# Side-chain swaps in a minibinder against a Malassezia restricta Sm domain protein

Target, an Sm domain-containing protein from Malassezia restricta: MAAFLRRDVYIELDDGRRAIRGVLVCVDREGNAILQEATEHVVGAAQPGPRAERVMPLVMIPGRHIVRVATKEVSSLYT

Starting design, an 86-residue minibinder: NNSSSSSDIISFSEEEMKEKFKNVKSPEEFKRVFIQVLEEEVEKYKGEEGGESNVKMLESMIETIKDFSPEEFFKLSGSFLEFLNN

Predicted complex (target, then binder):
């Protein structure tokens, strides 16, 4: 995941419904991640309405809730 | 409790972040304030039942950030100041 630092990433959560997109600025040894300028998305839905109105300036995502991490051109899984 | 949100992510409000970072003028100050924000969040969860996993996660991230030089961390995260002010 360190190769994705300063990249716009898409992180699927373990509830099977939600994903967080944002700029990945830090990852620790446990796989916990900090994203900046993050937005929340619904996995597999048509584009929701005004997602831009819900920009979260800073979010932290526990590594235990991360199912998948992707970029526009690269997708990877963490264990 | 109204638990309509999904997984437990930690989100920080724009108004709080603007206040915390308003006097930051250097990479050293940026890193210090960033760590302070996380440390304050740790104290919030220490007082709650079931908060131990969030405390452990936050402390692990704090240690990771401490290993960066202020300049390196500012290159990764410093655009945050521009976002807060623009």
């Amino acid at each position: 995941m360190a190769a994705f630092l300063r990249r716009d990433v898409y992180i699927e959560l373990d509830d099977g419904r939600r994903a967080i997109r944002g700029v990945l600025v830090c990852v620790d040894r446990e796989g916990n991640a900090i994203l900046q300028e993050a937005t929340e998305h619904v996995v597999g839905a048509a584009q929701p309405g005004p997602r831009a109105e819900r920009v979260m300036p800073l979010v932290m995502i526990p590594g235990r809730h991360i199912v998948r991490v992707a970029t526009k051109e690269v997708s990877s899984l963490y264990t | 409790n109204n638990s309509s949100s999904s997984s437990d992510i930690i989100s920080f409000s724009e108004e709080e972040m603007k206040e915390k970072f308003k006097n930051v003028k250097s990479p050293e100050e940026f890193k210090r304030v960033f760590i302070q924000v996380l440390e304050e969040e740790v104290e919030k969860y220490k007082g709650e039942e079931g908060g131990e996993s969030n405390v452990k996660m936050l402390e692990s991230m704090i240690e990771t950030i401490k290993d960066f030089s202020p300049e390196e961390f500012f290159k990764l995260s410093g655009s945050f100041l521009e976002f807060l002010n623009n």

The site centres on a target strand whose Leu58 and Met60 form backbone hydrogen bonds with the binder's strand. The binder's third helix covers the target's Asp28, Ile34 and Met60, and its fourth runs past the target's Arg6, Gln36 and Pro57. All structures and outcomes here are unverified predictions from a model, not measurements.

Swaps are always made in the binder, and the residues they touch belong to the target.

## The third and fourth helices

Trial 1 swaps methionine 61 to valine in the third helix and leucine 76 to isoleucine in the fourth. The methionine lies against Cys26, Asp28, Asn32, Ala33, Ile34 and Met60, while the leucine touches Leu5 and hydrogen-bonds through the backbone to Arg6. The modelled effect is a probable impairment. Valine keeps only Asp28, Ile34 and Met60, and isoleucine gains Val25 but loses Leu5 and the hydrogen bond. Valine may be too short, and both replacements branch near the backbone, which helices accommodate poorly.

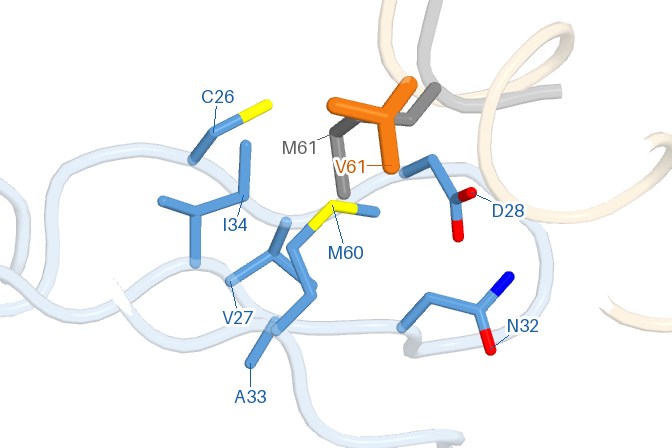
Methionine 61 to valine, with the old side chain gray, the new one orange and target residues, including Asp28, Ile34 and Met60, blue. Throughout, dashed lines are the polar contacts of just the one model drawn; the description keeps to bonds found in a majority of the models.

Trial 2 changes leucine 76 to tyrosine and phenylalanine 80 to asparagine, both in the fourth helix. The leucine meets Leu5 and Arg6, and the phenylalanine covers Gln36, Pro57 and Leu58. Modelling suggests that the binder loses affinity. Tyrosine preserves the leucine's contacts, but asparagine trades the ring's packing for a hydrogen bond to Arg6, and the binder's Phe83 leaves Glu37 and Pro57. Lost nonpolar cover is a plausible cause.

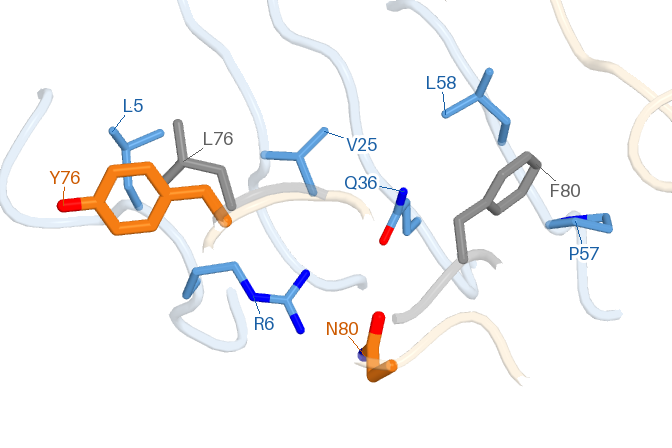
Leucine 76 to tyrosine and phenylalanine 80 to asparagine, with the target's Leu5, Arg6, Gln36, Pro57 and Leu58.

## The N-terminal loop and the helical face

Trial 3 swaps serine 6 to valine and aspartate 8 to isoleucine in the loop before the binder's strand. The serine grazes Arg18, and the aspartate brushes Pro62 and His65. Compared with the best design so far, predicted affinity is essentially unchanged. Valine stays at the margin, while isoleucine reaches Leu13, Asp15 and His65, contacts that may be too peripheral to matter.

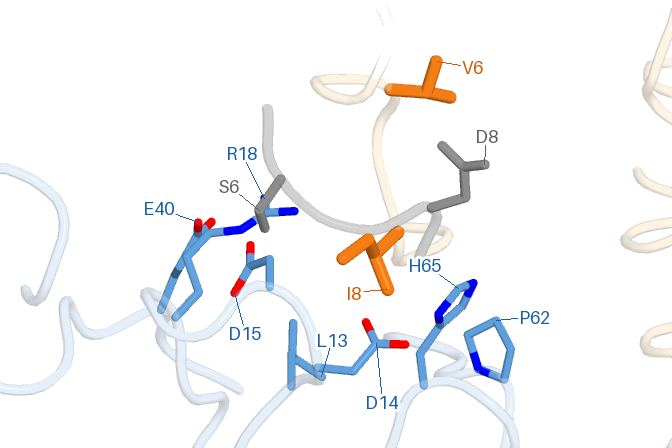
Serine 6 to valine and aspartate 8 to isoleucine, near the target's Leu13, Asp15, Arg18 and His65.

Trial 4 combines isoleucine 9 to phenylalanine, in the same loop, with phenylalanine 80 to leucine. The isoleucine rests on Ile20 and Ile61, and the phenylalanine on Gln36, Pro57 and Leu58. The modelled complex appears more stable than that of the best design so far, and both swaps are carried forward. The new ring adds Leu13, Met56 and Val59. Leucine keeps only Pro57, but the binder's Met17 now meets Leu58. Fuller hydrophobic packing or an easier fit of the fourth helix could account for the gain.

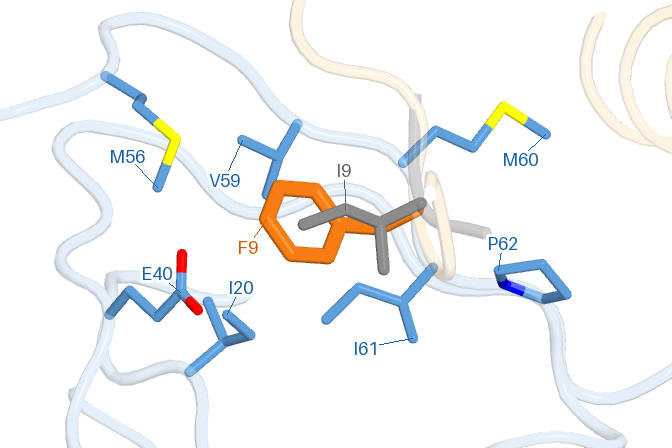
Isoleucine 9 to phenylalanine, among the target's Ile20, Met56, Val59 and Ile61.

Trial 5 swaps methionine 61 to phenylalanine and leucine 80 to histidine. The methionine spans its patch from Cys26 to Met60, now including Val27, and the leucine sits on Pro57. The pair is a predicted loss for binding. Phenylalanine keeps all but Val27, whereas histidine leaves Pro57 for Val23, and the binder's Ser77 loses a hydrogen bond to Gln36. As with asparagine, a polar residue at position 80 is the likelier culprit.

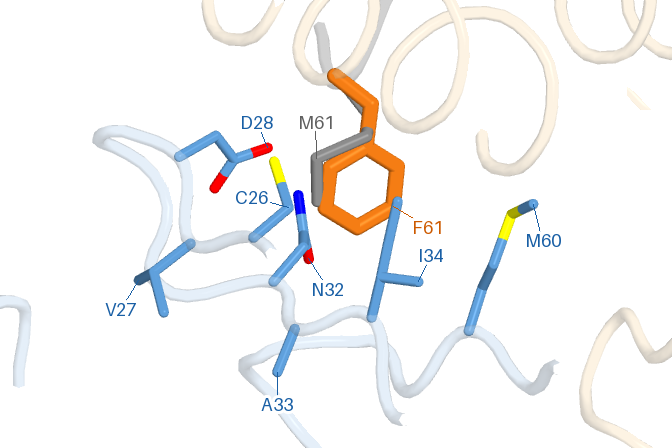
Methionine 61 to phenylalanine, against the target's Cys26, Asp28, Ile34 and Met60.

Trial 6 pairs methionine 61 to phenylalanine with threonine 64 to isoleucine. The methionine occupies the same patch, and the threonine, a helical turn away, touches Asp28. The binder's predicted hold is neither tighter nor looser. Both replacements reproduce the old contacts, suggesting that the patch accepts a phenyl ring and that histidine was the liability in trial 5.

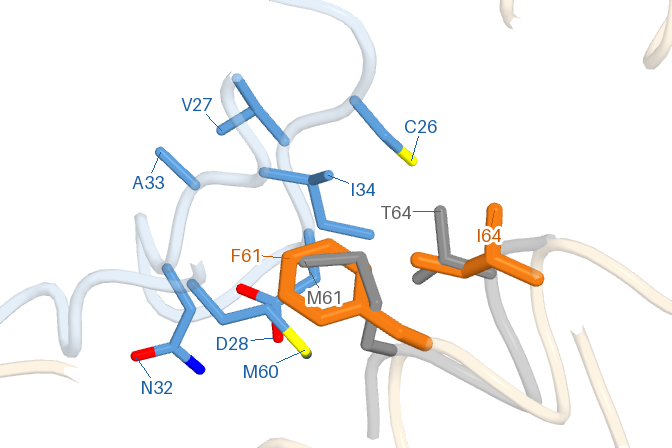
Methionine 61 to phenylalanine and threonine 64 to isoleucine, with the target's Asp28, Asn32, Ile34 and Met60.

Trial 7 makes the swaps serine 7 to glycine and methionine 61 to phenylalanine. The serine, in the loop, has no lasting contact, while the methionine covers the Cys26 to Met60 patch. In the model, this is probably a wash. Glycine also stays clear of the target, and the ring retains everything except Val27, again appearing to be an adequate substitute.

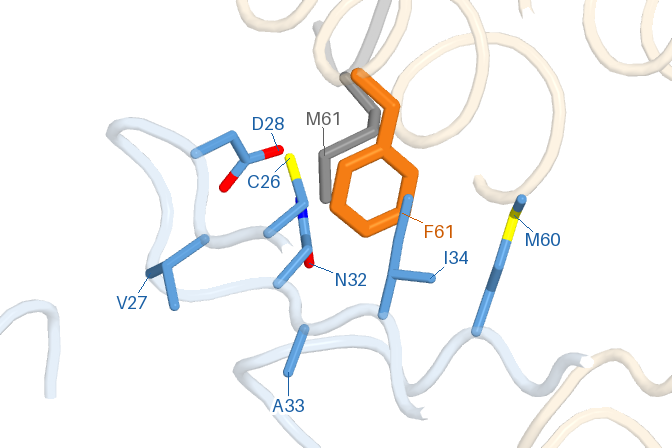
Methionine 61 to phenylalanine, beside the target's Cys26, Val27, Ile34 and Met60.

Trial 8 joins serine 7 to glycine with phenylalanine 9 to isoleucine. The serine is free of the target, and the ring touches Leu13, Ile20, Met56, Val59 and Ile61. Modelling suggests that the binder retains its affinity. Glycine skims His65, and isoleucine gives up Met56 and Val59. The ring therefore seems dispensable, which hints that the binder's Leu80 contributed in trial 4, although it is never tested alone.

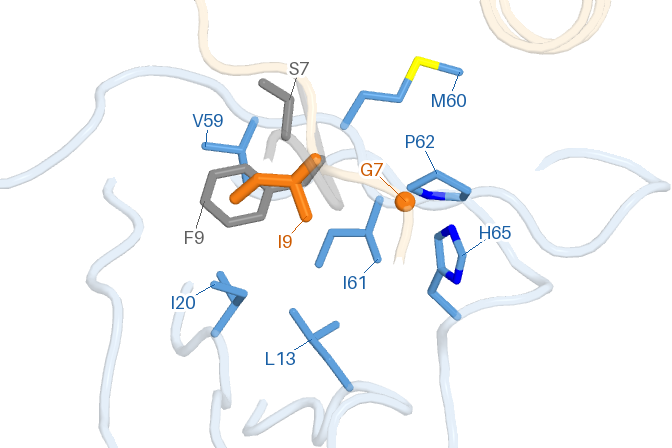
Phenylalanine 9 to isoleucine and serine 7 to glycine, with the target's Leu13, Ile20, Ile61 and His65.

Trial 9 swaps aspartate 8 to valine and methionine 61 to tryptophan. The aspartate lightly touches Arg18, Pro62 and His65, and the methionine fills its usual patch. Against the best design so far, the binder shows a predicted loss of affinity. Valine meets Leu13 and His65, and tryptophan keeps the methionine's contacts, but the binder's Phe34 comes away from the target's Ile34. Since isoleucine was tolerated at position 8, crowding by tryptophan is the more likely explanation.

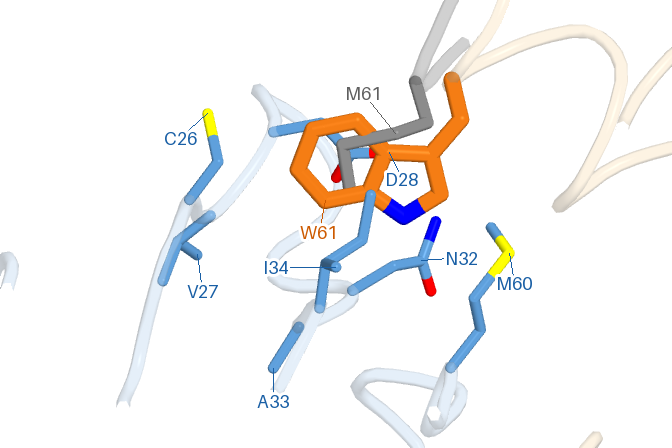
Methionine 61 to tryptophan, over the target's Cys26, Asp28, Ile34 and Met60.

## The rim from Asp28 to Glu30 and the Gln36 flank

Trial 10 changes glutamate 16 to tyrosine in the first helix and serine 60 to leucine in the third. The glutamate makes no sustained contact, and the serine hydrogen-bonds to Asp28. The modelled complex appears more stable, and both swaps enter the best design so far. Tyrosine remains off the target, while leucine lies along Asp28, Arg29 and Glu30. Charged side chains have nonpolar stems, and covering these may outweigh an exposed hydrogen bond, though an indirect effect of tyrosine is possible.

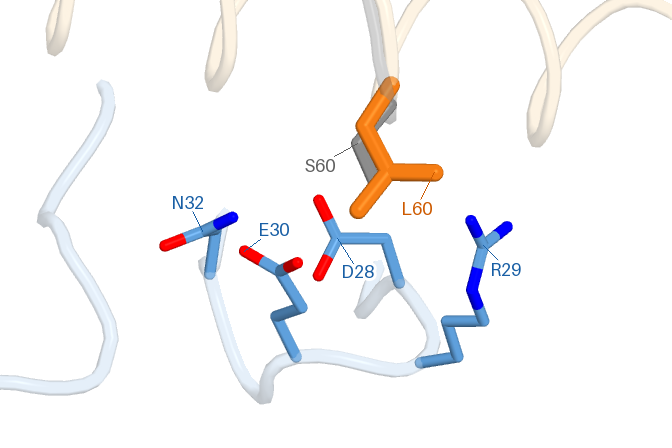
Serine 60 to leucine, alongside the target's Asp28, Arg29 and Glu30.

Trial 11 swaps leucine 76 to methionine and serine 77 to asparagine in the fourth helix. The leucine engages Leu5 and Arg6, and the serine touches Val25 and bonds to Gln36 through both side chain and backbone. This is a computed loss for binding. Methionine loses Leu5 and the backbone bond to Arg6, while asparagine exchanges the side-chain bond to Gln36 for one to the Val25 backbone. Either change could unsettle the helix's seating.

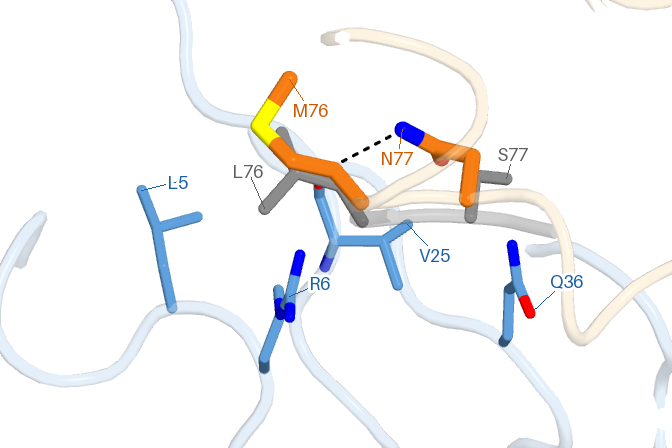
Leucine 76 to methionine and serine 77 to asparagine, with the target's Leu5, Arg6, Val25 and Gln36.

Trial 12 swaps methionine 57 to tyrosine in the third helix and serine 79 to arginine in the fourth. The methionine contacts Asn32, Met60 and Pro62, and the serine hydrogen-bonds to Gln36. The predicted hold is looser. Tyrosine keeps the same partners, but arginine only brushes Arg6, Gln36 and Glu37, and the binder's Ser77 also loses its side-chain bond to Gln36. Disruption of this polar network probably contributes.

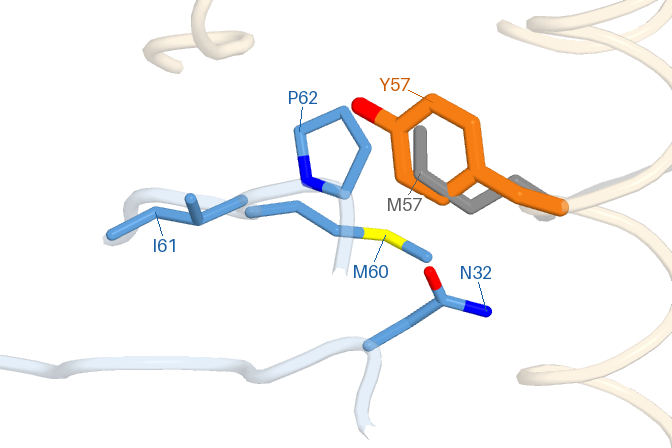
Methionine 57 to tyrosine, next to the target's Asn32, Met60 and Pro62.

Trial 13 makes the swaps lysine 75 to tyrosine and phenylalanine 83 to methionine in the fourth helix. The lysine grazes Arg6, and the phenylalanine covers Glu37, Val55 and Pro57. The prediction is a probable wash. Tyrosine packs against and hydrogen-bonds to Arg6, but the binder's Leu76 loses its own bond there, and methionine misses Val55. The gains and losses may cancel.

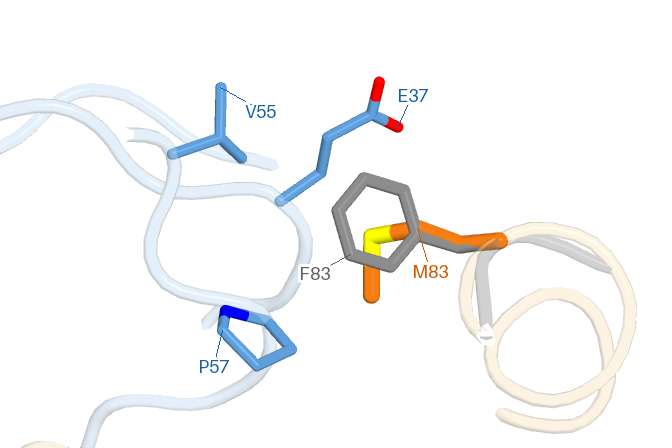
Phenylalanine 83 to methionine, with the target's Glu37, Val55 and Pro57.

Trial 14 swaps leucine 60 to serine and, in the fourth helix, leucine 84 to proline. The first leucine lines Asp28, Arg29 and Glu30, and the second just reaches Pro57. Modelling suggests that the binder loses affinity. Serine restores the hydrogen bond to Asp28 at the expense of packing. Proline makes no lasting contact, and the binder's Phe83 detaches from the target, perhaps because proline distorts the helix end. Either swap could be responsible.

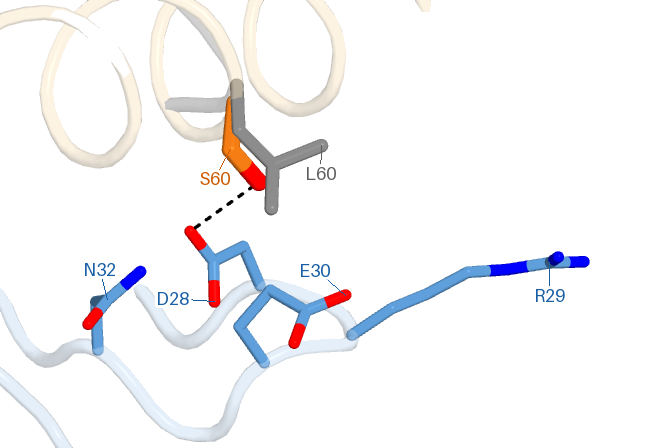
Leucine 60 to serine, facing the target's Asp28, Arg29 and Glu30.

## Around Met60 and Arg64

Trial 15 changes serine 53 to alanine and leucine 58 to isoleucine in the third helix. The serine now only skims Arg64, and the leucine rests on Met60. Compared with the best design so far, predicted affinity shows no real change. Alanine remains marginal and isoleucine draws back from Met60, which the binder's Leu38 now touches, possibly compensating.

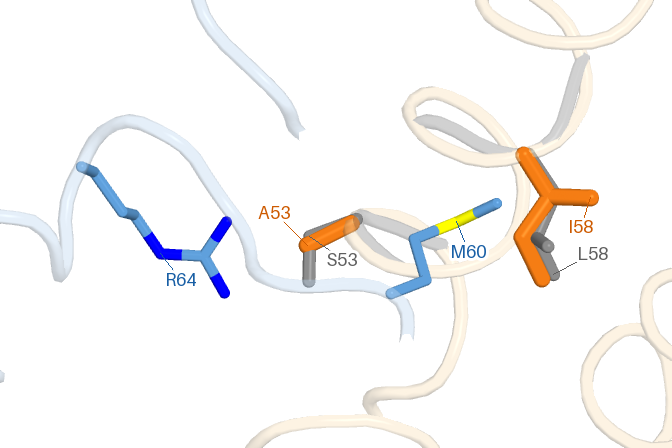
Leucine 58 to isoleucine and serine 53 to alanine, with the target's Met60 and Arg64.

Trial 16 swaps phenylalanine 12 to tryptophan in the strand and serine 53 to tryptophan. The phenylalanine packs on Leu58 and pairs with its backbone, while the serine grazes Arg64. The modelled complex appears as stable as that of the best design so far. The binder's Trp12 keeps those interactions and adds Val59 and Met60, and its Trp53 lies against Arg64. The contacts do not explain why the extra packing brings no gain.

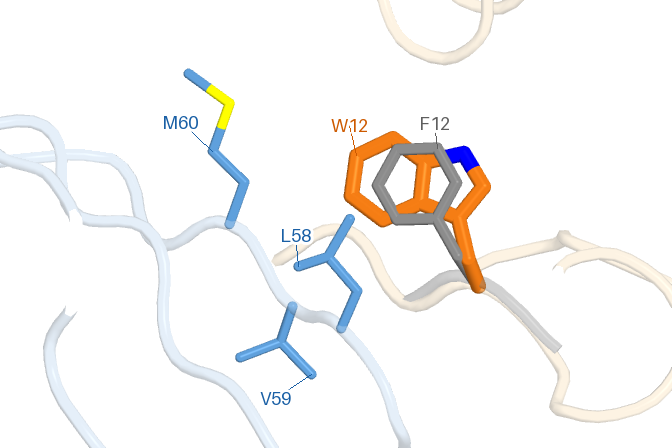
Phenylalanine 12 to tryptophan, along the target's Leu58, Val59 and Met60.

## What the target wants from a binder

The best design overall comes from trial 10 and is predicted to bind far better than the start. It carries Phe9, Tyr16, Leu60 and Leu80, and its interface is modelled with confidence.

Final design: NNSSSSSDFISFSEEYMKEKFKNVKSPEEFKRVFIQVLEEEVEKYKGEEGGESNVKMLELMIETIKDFSPEEFFKLSGSLLEFLNN

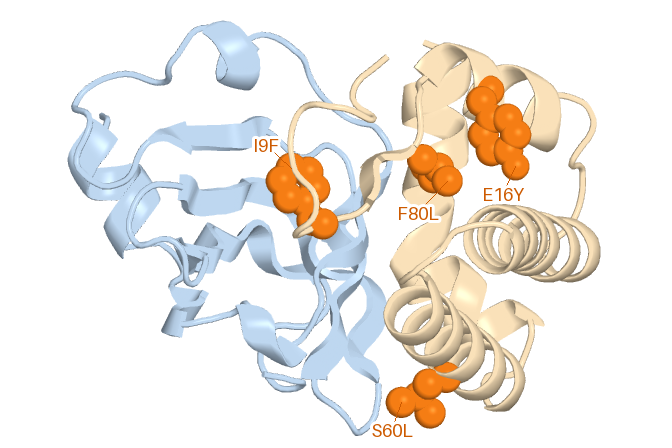
The whole final complex, with the target pale blue, the binder pale orange and side chains that differ from the start as orange spheres.

The predictions favor a binder that pairs its backbone at positions 10 and 12 with the target's Met60 and Leu58, then surrounds that strand with nonpolar side chains. Phenylalanine or isoleucine suits position 9, methionine or phenylalanine position 61, and leucine positions 60 and 80. They also favor keeping the binder's Met57 over the target's Met60, its Leu76 against Leu5 and Arg6, its small Ser77 and Ser79 bonded to Gln36, and phenylalanine or methionine at 83 on Pro57.

Because swaps come in pairs, individual liabilities are inferred. The predictions argue against valine or tryptophan at binder position 61, polar residues at 80, longer side chains at 77 and 79, and proline at 84. Extra contacts at positions 8, 12, 53 and 75 bring no predicted gain in the combinations tried.